# Designing a minibinder against a DUF1844 protein

Our target is a DUF1844 domain-containing protein from Nostocales: MVNYVPTFLGSVQKAIACTPNNNPNTEAYTQEVLPAARKIRQLAEELGKNQPSTEQMKEAISLLVKIFEVKQVDMEERRERLEEILNIHQLQNTFPEIMSSLKEPILI

Our starting design is a 94-residue minibinder: SLEELLRRLEEVKERVKEAKSLEDVNRLLQILFEIKEDLAEEDPKANYFQSGRDIKEVIELMNSGQLEEAKEALEKLIEKMIEQVRAEIEKRRQ

Computed backbone of the complex, before any changes:
């Protein structure tokens, strides 16, 4: 195996790039998705190879979920992408609340 | 501008040819994501940011350790983006 180890924020950025935009409203992409993606990129640049704190990881996942909502990514794909991130970075037991939120409607 | 973003895409494509490691490929992919974001801001109605399947292929090849295959896939992705941006530039001149 080649010595390539993805960073947590790199995995988040890849999930953003891989998921389709199913929202026909292009202004929603510009107004909602791009700012969230840029916040994640800015944080990744500030940290480099350093591991983000738990709070920074929660913020990044919250931004990713927001991006999935605006893009109208189907729920199964949202779950698959988030599970991949948590599995790669061994965070399944650290963020069980995130796993639960993908299985239940959130009424806020 | 689209012309400056095209120049950046062409630069990244040349750097892919020189990449020697999966870490190099990952860095170039991150730069490509930034260019993709800037393209979407310049032309939010254009379809050239719908490249998710191509990006997933590059990532899968990187994750399986296939350096040369990942480089080839990334170069092809960038070529597609270049052609799309060139077409949009020409459309705007009309």
């Amino acid at each position: 195996m080649v010595n390539y180890v993805p960073t947590f924020l790199g995995s988040v950025q890849k999930a953003i790039a891989c998921t389709p935009n199913n929202n026909p409203n292009t202004e929603a992409y510009t107004q909602e998705v791009l700012p969230a993606a840029r916040k994640i990129r800015q944080l990744a640049e500030e940290l480099g190879k350093n591991q983000p704190s738990t709070e920074q990881m929660k913020e990044a996942i919250s931004l990713l979920v927001k991006i999935f909502e605006v893009k109208q990514v189907d729920m199964e794909e949202r779950r698959e992408r988030l599970e991949e991130i948590l599995n790669i970075h061994q965070l399944q037991n650290t963020f069980p609340e995130i796993m639960s939120s993908l299985k239940e409607p959130i009424l806020i | 501008s689209l012309e400056e973003l095209l120049r950046r895409l062409e630069e990244v494509k040349e750097r892919v040819k020189e990449a020697k490691s999966l870490e190099d490929v990952n860095r170039l992919l991150q730069i490509l994501f930034e260019i993709k974001e800037d393209l979407a801001e310049e032309d939010p109605k254009a379809n050239y940011f719908q490249s998710g399947r191509d990006i997933k292929e590059v990532i899968e090849l990187m994750n399986s350790g296939q350096l040369e295959e990942a480089k080839e896939a990334l170069e092809k992705l960038i070529e597609k983006m270049i052609e799309q941006v060139r077409a949009e530039i020409e459309k705007r001149r009309q």

The site on the target is mostly helical. It offers a nonpolar patch at A17 and C18, another at Y29 and L34, and positive charge at K14, R38, R41 and R81, with acidic E45 and E84 nearby. Its loops contribute Y4 and N21. The binder meets this surface mainly with its second and third helices.

Every structure and outcome here is computed, and none has been confirmed by experiment. Each mutant is built on the best design so far, the reference, and compared with it.

## N26W and F33Y

Do N26W and F33Y improve predicted binding? No, they make it far worse. Binder N26 hydrogen-bonds to target Y4 and K14, whereas tryptophan only rests against target Y4 and P6. Tyrosine at binder position 33 keeps the phenylalanine's contacts with target Q13, K14 and A17, but the pose shifts. Lost hydrogen bonds and extra bulk may both contribute.

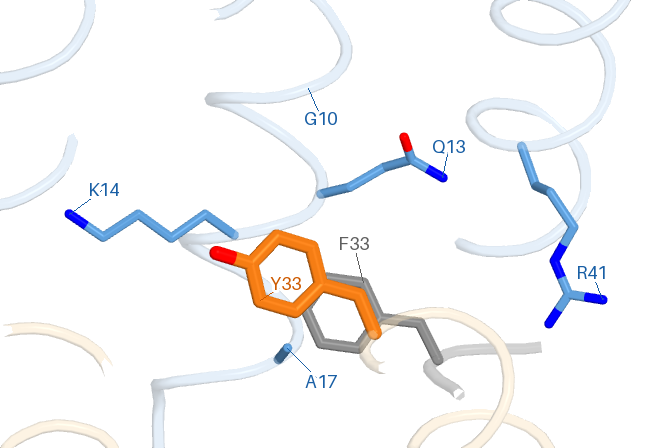
F33Y beside target Q13, K14 and A17, with the old side chain gray, the new one orange and target residues blue. Dashes in these pictures mark polar contacts in a single prediction; some don't hold up in repeat predictions, and the text doesn't count them.

## L29Q and F49A

Are L29Q and F49A bad news for binding? Yes, predicted binding suffers badly. Binder position 29 only grazes target K14 before and after, and loop position 49 has no lasting target contact. Yet the pose moves, and binder Q50 loses its hydrogen bond to the backbone of target N21. Direct contacts explain little; perhaps these hydrophobic residues support the binder's own shape.

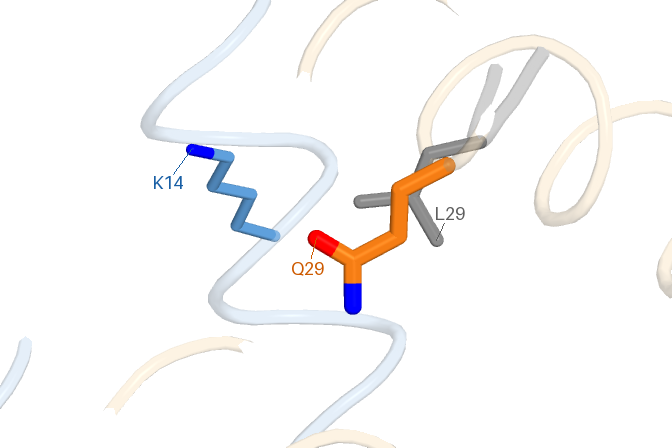
L29Q beside target K14.

## A40V and E41L

Would A40V and E41L make this binder better or worse? Much worse, by prediction. In the reference, binder A40 sits against target Y29 and binder E41 forms a salt bridge with target R38. The mutant cannot be placed reliably, so we can only infer that valine crowds the spot or that leucine's lack of charge is costly.

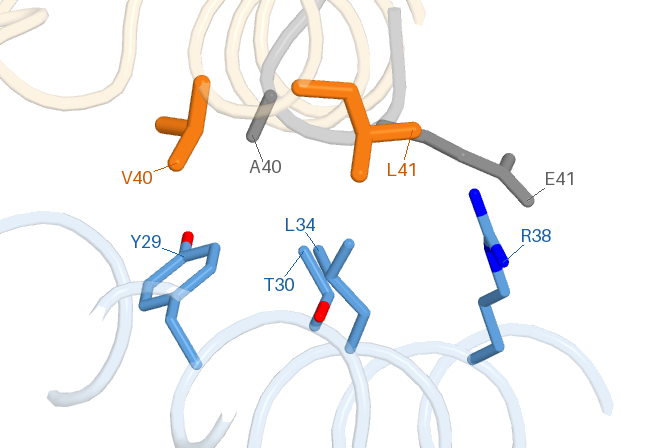
A40V and E41L with target Y29, T30, L34 and R38.

## Q30N and E37W

In what direction, if any, do Q30N and E37W move predicted binding? Sharply downward. Binder Q30 has a backbone hydrogen bond involving target R41, while binder E37 lies against target L34 and pairs with R41's charge. No trustworthy complex emerges after the swaps. Asparagine has less reach and tryptophan cannot form the salt bridge, so either could be responsible.

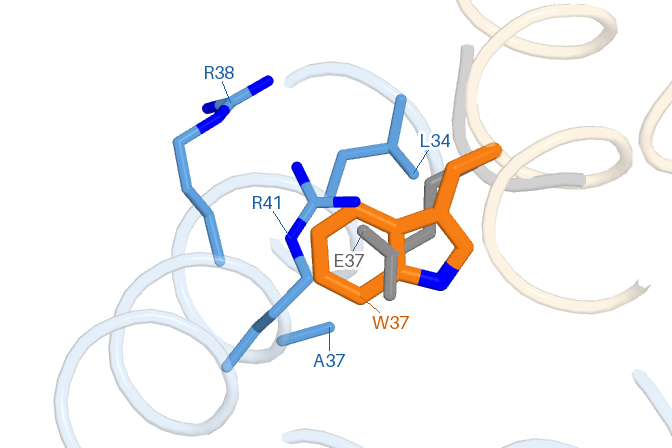
E37W among target L34, A37, R38 and R41.

## F33H and E41A

Can we order F33H with E41A without worrying about binding? No, it is predicted to drop steeply. Histidine puts a polar ring where binder F33 covers target Q13, K14 and A17, and alanine removes the charge that pairs with target R38. The mutant's placement is uncertain. Both mutants lacking binder E41 fare poorly, though each carries a second swap.

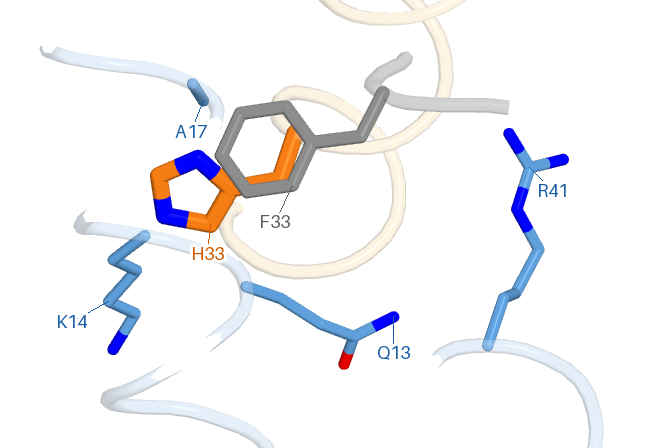
F33H near target Q13, K14, A17 and R41.

## D38Q and G65V

Do D38Q and G65V strengthen modelled binding? No, they weaken it greatly, leaving no dependable pose. Glutamine cannot reproduce the salt bridge from binder D38 to target R38. Binder G65 makes no regular target contact, but loop glycines often adopt backbone angles that valine tolerates poorly, so the trouble could lie there too.

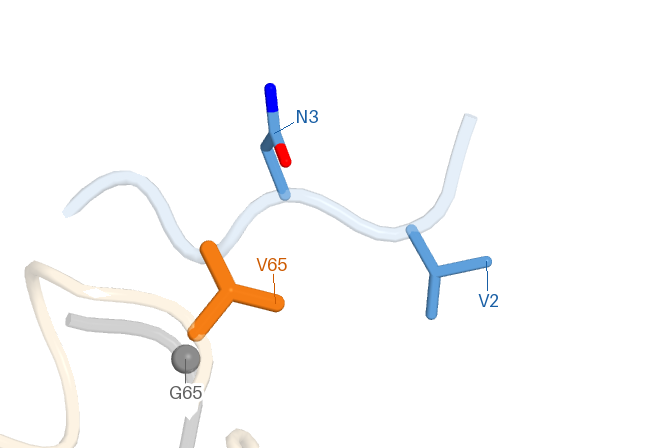
G65V near target V2 and N3.

## L22Q and Q50Y

Should L22Q and Q50Y worry us? Yes, predicted binding falls a long way. Binder L22 leans on target Y4, and binder Q50 hydrogen-bonds to the backbone of target N21; neither replacement holds a contact. Binder M62 also leaves target Y4, and binder N26 loses its bond to target K14. The interface appears to loosen at both ends.

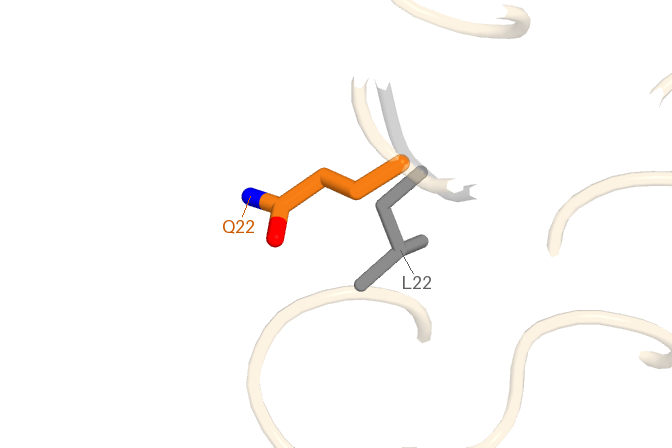
L22Q, with the old binder laid onto the new pose and no target residue near enough to draw.

## E34W

Suppose we make E34W alone: better or worse? Far worse, in the prediction. Binder E34 rests against target R41, uncomfortably near the like charge of target E45. Tryptophan removes that repulsion and touches both residues, but binder L22, E37 and Q50 lose contacts with target Y4, L34 and N21, respectively. The large ring probably gains its local fit by unseating the rest.

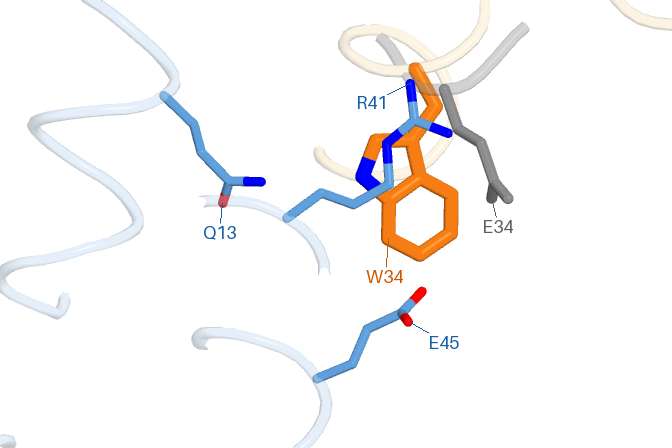
E34W with target Q13, R41 and E45.

## I59P

Which way does I59P move computed binding? Steeply downward. Proline still touches target K14, as the isoleucine does, but the hydrogen bonds from binder N26 to target K14 and from binder Q50 to target N21 disappear. Proline lacks the backbone NH that a helix needs, so distortion of the third helix is a likely cause.

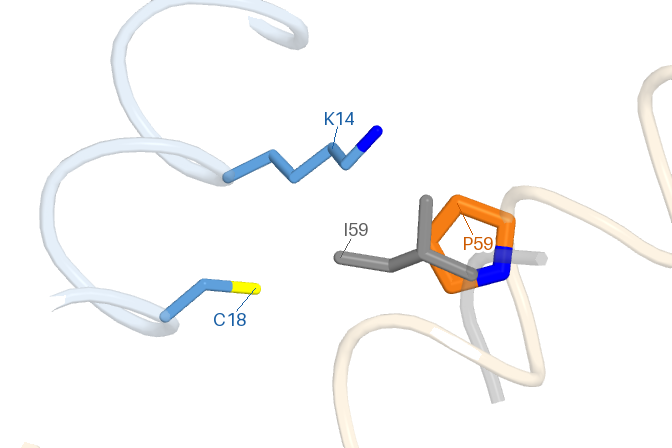
I59P beside target K14 and C18.

## K45E and K56R

Can we order K45E with K56R and expect to keep binding? Yes, it is predicted to improve. Binder K45, in a loop, merely brushes target T26, whereas glutamate hydrogen-bonds to it. Binder K56 sits near the like charge of target R81. Arginine stays near that charge, but also lies against target C18 and forms a salt bridge with target E84. Either swap could supply the gain, and both enter the reference.

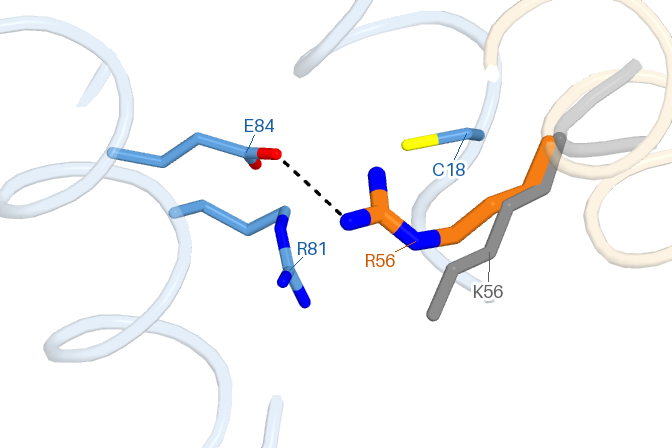
K56R with target C18, R81 and E84.

## K36M

Does K36M improve predicted binding? No, it makes it worse. Binder K36 only skims target A17, and methionine makes no consistent contact. Binder R56 gains a contact with target R81, but these small changes do not explain the decline. We keep the lysine.

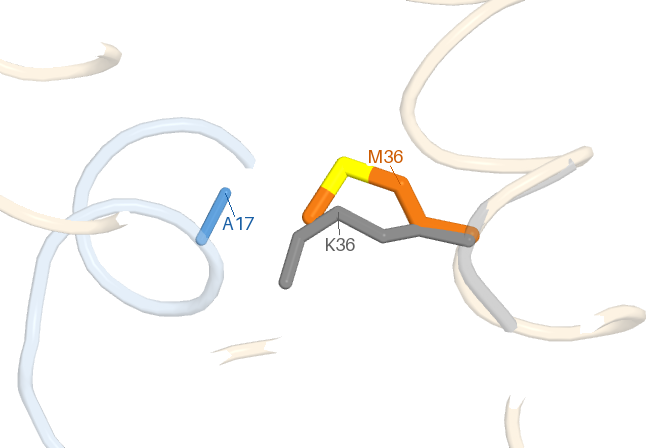
K36M near target A17.

## N26D

Is N26D bad news for binding? No, good news: predicted binding rises. Aspartate keeps the asparagine's hydrogen bond and packing with target Y4, while the hydrogen bond to target K14 becomes a salt bridge. Elsewhere, binder Q30 meets target Q13 and binder A40 leaves target L34. Unlike tryptophan, aspartate preserves the shape and adds a complementary charge, which probably explains the gain. N26D joins the reference.

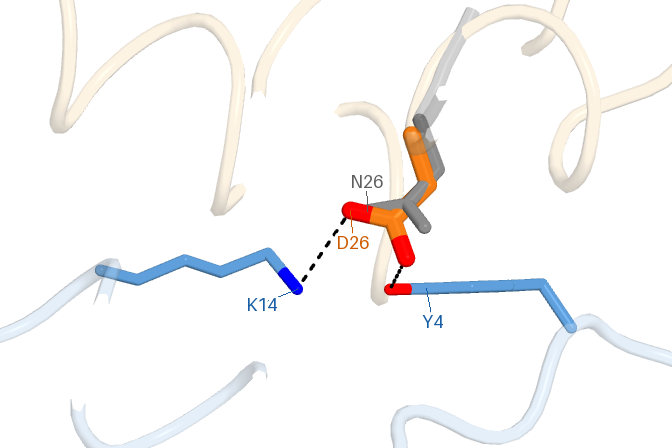
N26D with target Y4 and K14.

## E37P

Would E37P leave this binder better or worse? Much worse, the prediction says, with no credible placement on the target. Proline removes the glutamate that lies against target L34 and pairs with target R41, and it may also bend the second helix. Together with the earlier tryptophan mutant, this suggests keeping binder E37.

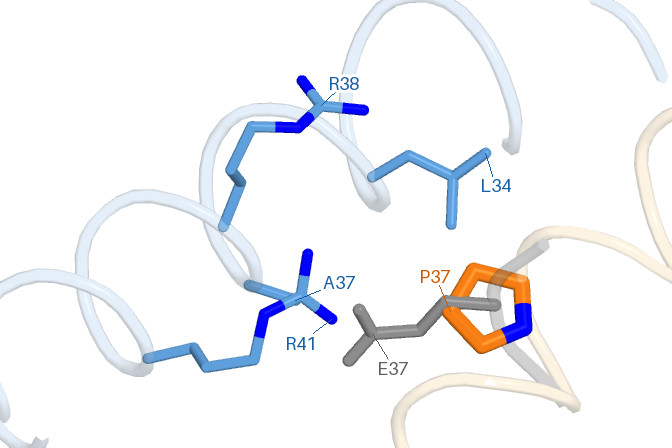
E37P among target L34, A37, R38 and R41.

## E34Q and N47E

Where do E34Q and N47E take predicted binding? It stays about level. Glutamine at binder position 34 keeps the contact with target R41 and sheds the repulsion from target E45. Binder position 47, previously free of the target, now touches target Y29, and binder A40 returns to target L34. However, the binder's own E45 loses its hydrogen bond to target T26. Gains and losses may cancel, and the reference is unchanged.

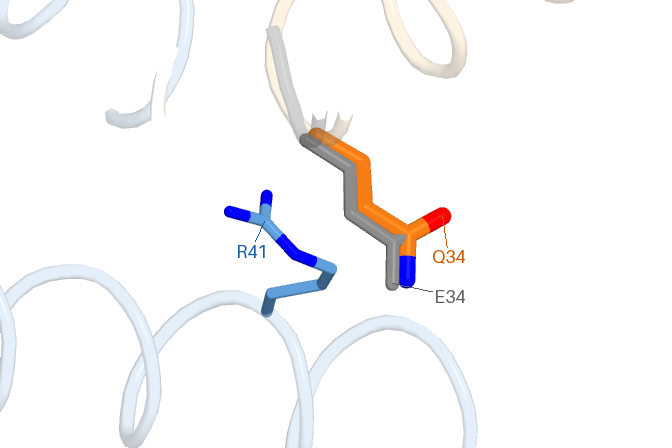
E34Q beside target R41.

## F33I and I55F

Can we order F33I with I55F without losing binding? Yes, predicted binding improves. Isoleucine at binder position 33 still touches target K14 and A17, though no longer Q13. Phenylalanine at binder position 55 covers target A17 and C18, as its predecessor did.

The surroundings adjust too. Binder L29 settles against target K14, binder Q30 trades target Q13 and R41 for a hydrogen bond to the backbone of target G10, and binder D38 switches from target R38 to R41. Moving the ring between helices may fit the nonpolar patch better, though neither swap is tested alone. Both are carried forward.

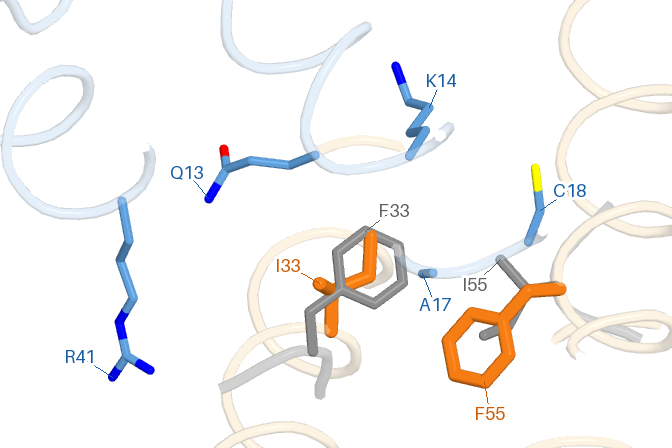
F33I and I55F around target Q13, K14, A17, C18 and R41.

## R56H and N63L

Do R56H and N63L raise predicted binding? No, they lower it. Histidine keeps binder R56's contact with target C18 but loses the packing on target R81 and the salt bridge to target E84. Leucine gives up binder N63's hydrogen bond to that same glutamate and instead touches target Y4, P6 and I88. Binder Q30 and I59 also lose contacts with target G10 and C18. The new packing apparently cannot repay these losses, and the reference stands.

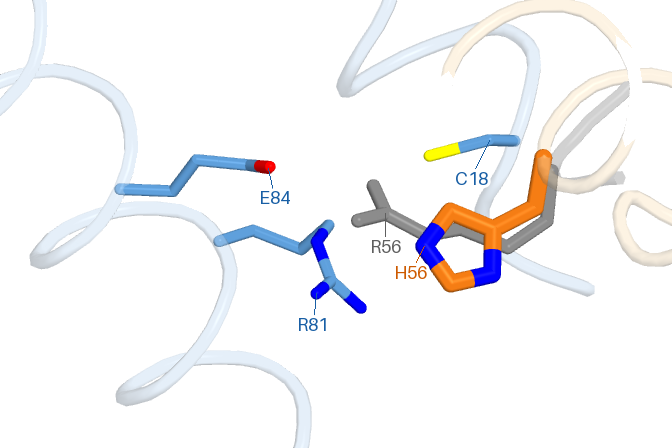
R56H with target C18, R81 and E84.

## The resulting design

The best design carries N26D, F33I, K45E, I55F and K56R. Its interface is modelled with confidence, and it is predicted to bind far better than the start.

Its sequence is: SLEELLRRLEEVKERVKEAKSLEDVDRLLQILIEIKEDLAEEDPEANYFQSGRDFREVIELMNSGQLEEAKEALEKLIEKMIEQVRAEIEKRRQ

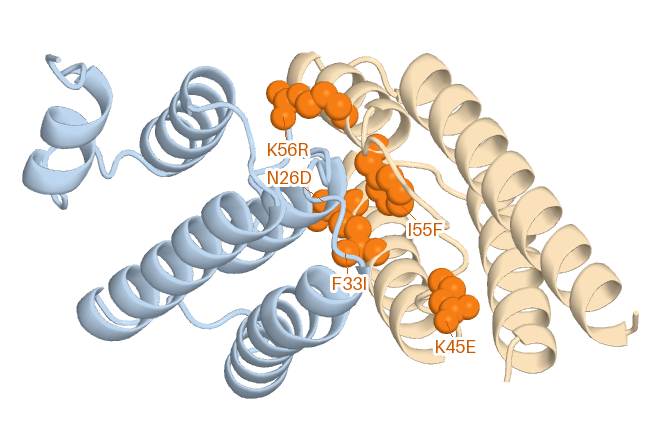
The whole final complex, with the target pale blue, the binder pale orange and side chains that differ from the start as orange spheres.

## What this target wants

The predictions favor a hydrophobic center, with binder L29, I33, F55 and I59 covering target K14, A17 and C18. At the edges, they favor nonpolar binder L22 and M62 against target Y4, a small A40 beside target L34, and the loop around binder Q50 lying against target N21.

Around that center, they favor complementary charges and hydrogen bonds: binder D26 for target K14, binder E37 and D38 for target R41, binder E41 for target R38, and binder R56 and N63 for target E84. The single swap N26D gives the clearest evidence of a gain, while most other preferences rest on paired swaps.

The predictions disfavor proline in the contacting helices, tryptophan at binder position 34 and possibly at 26 and 37, and removal of the acids facing the target's arginines. They also favor caution at residues with little direct contact, such as binder K36.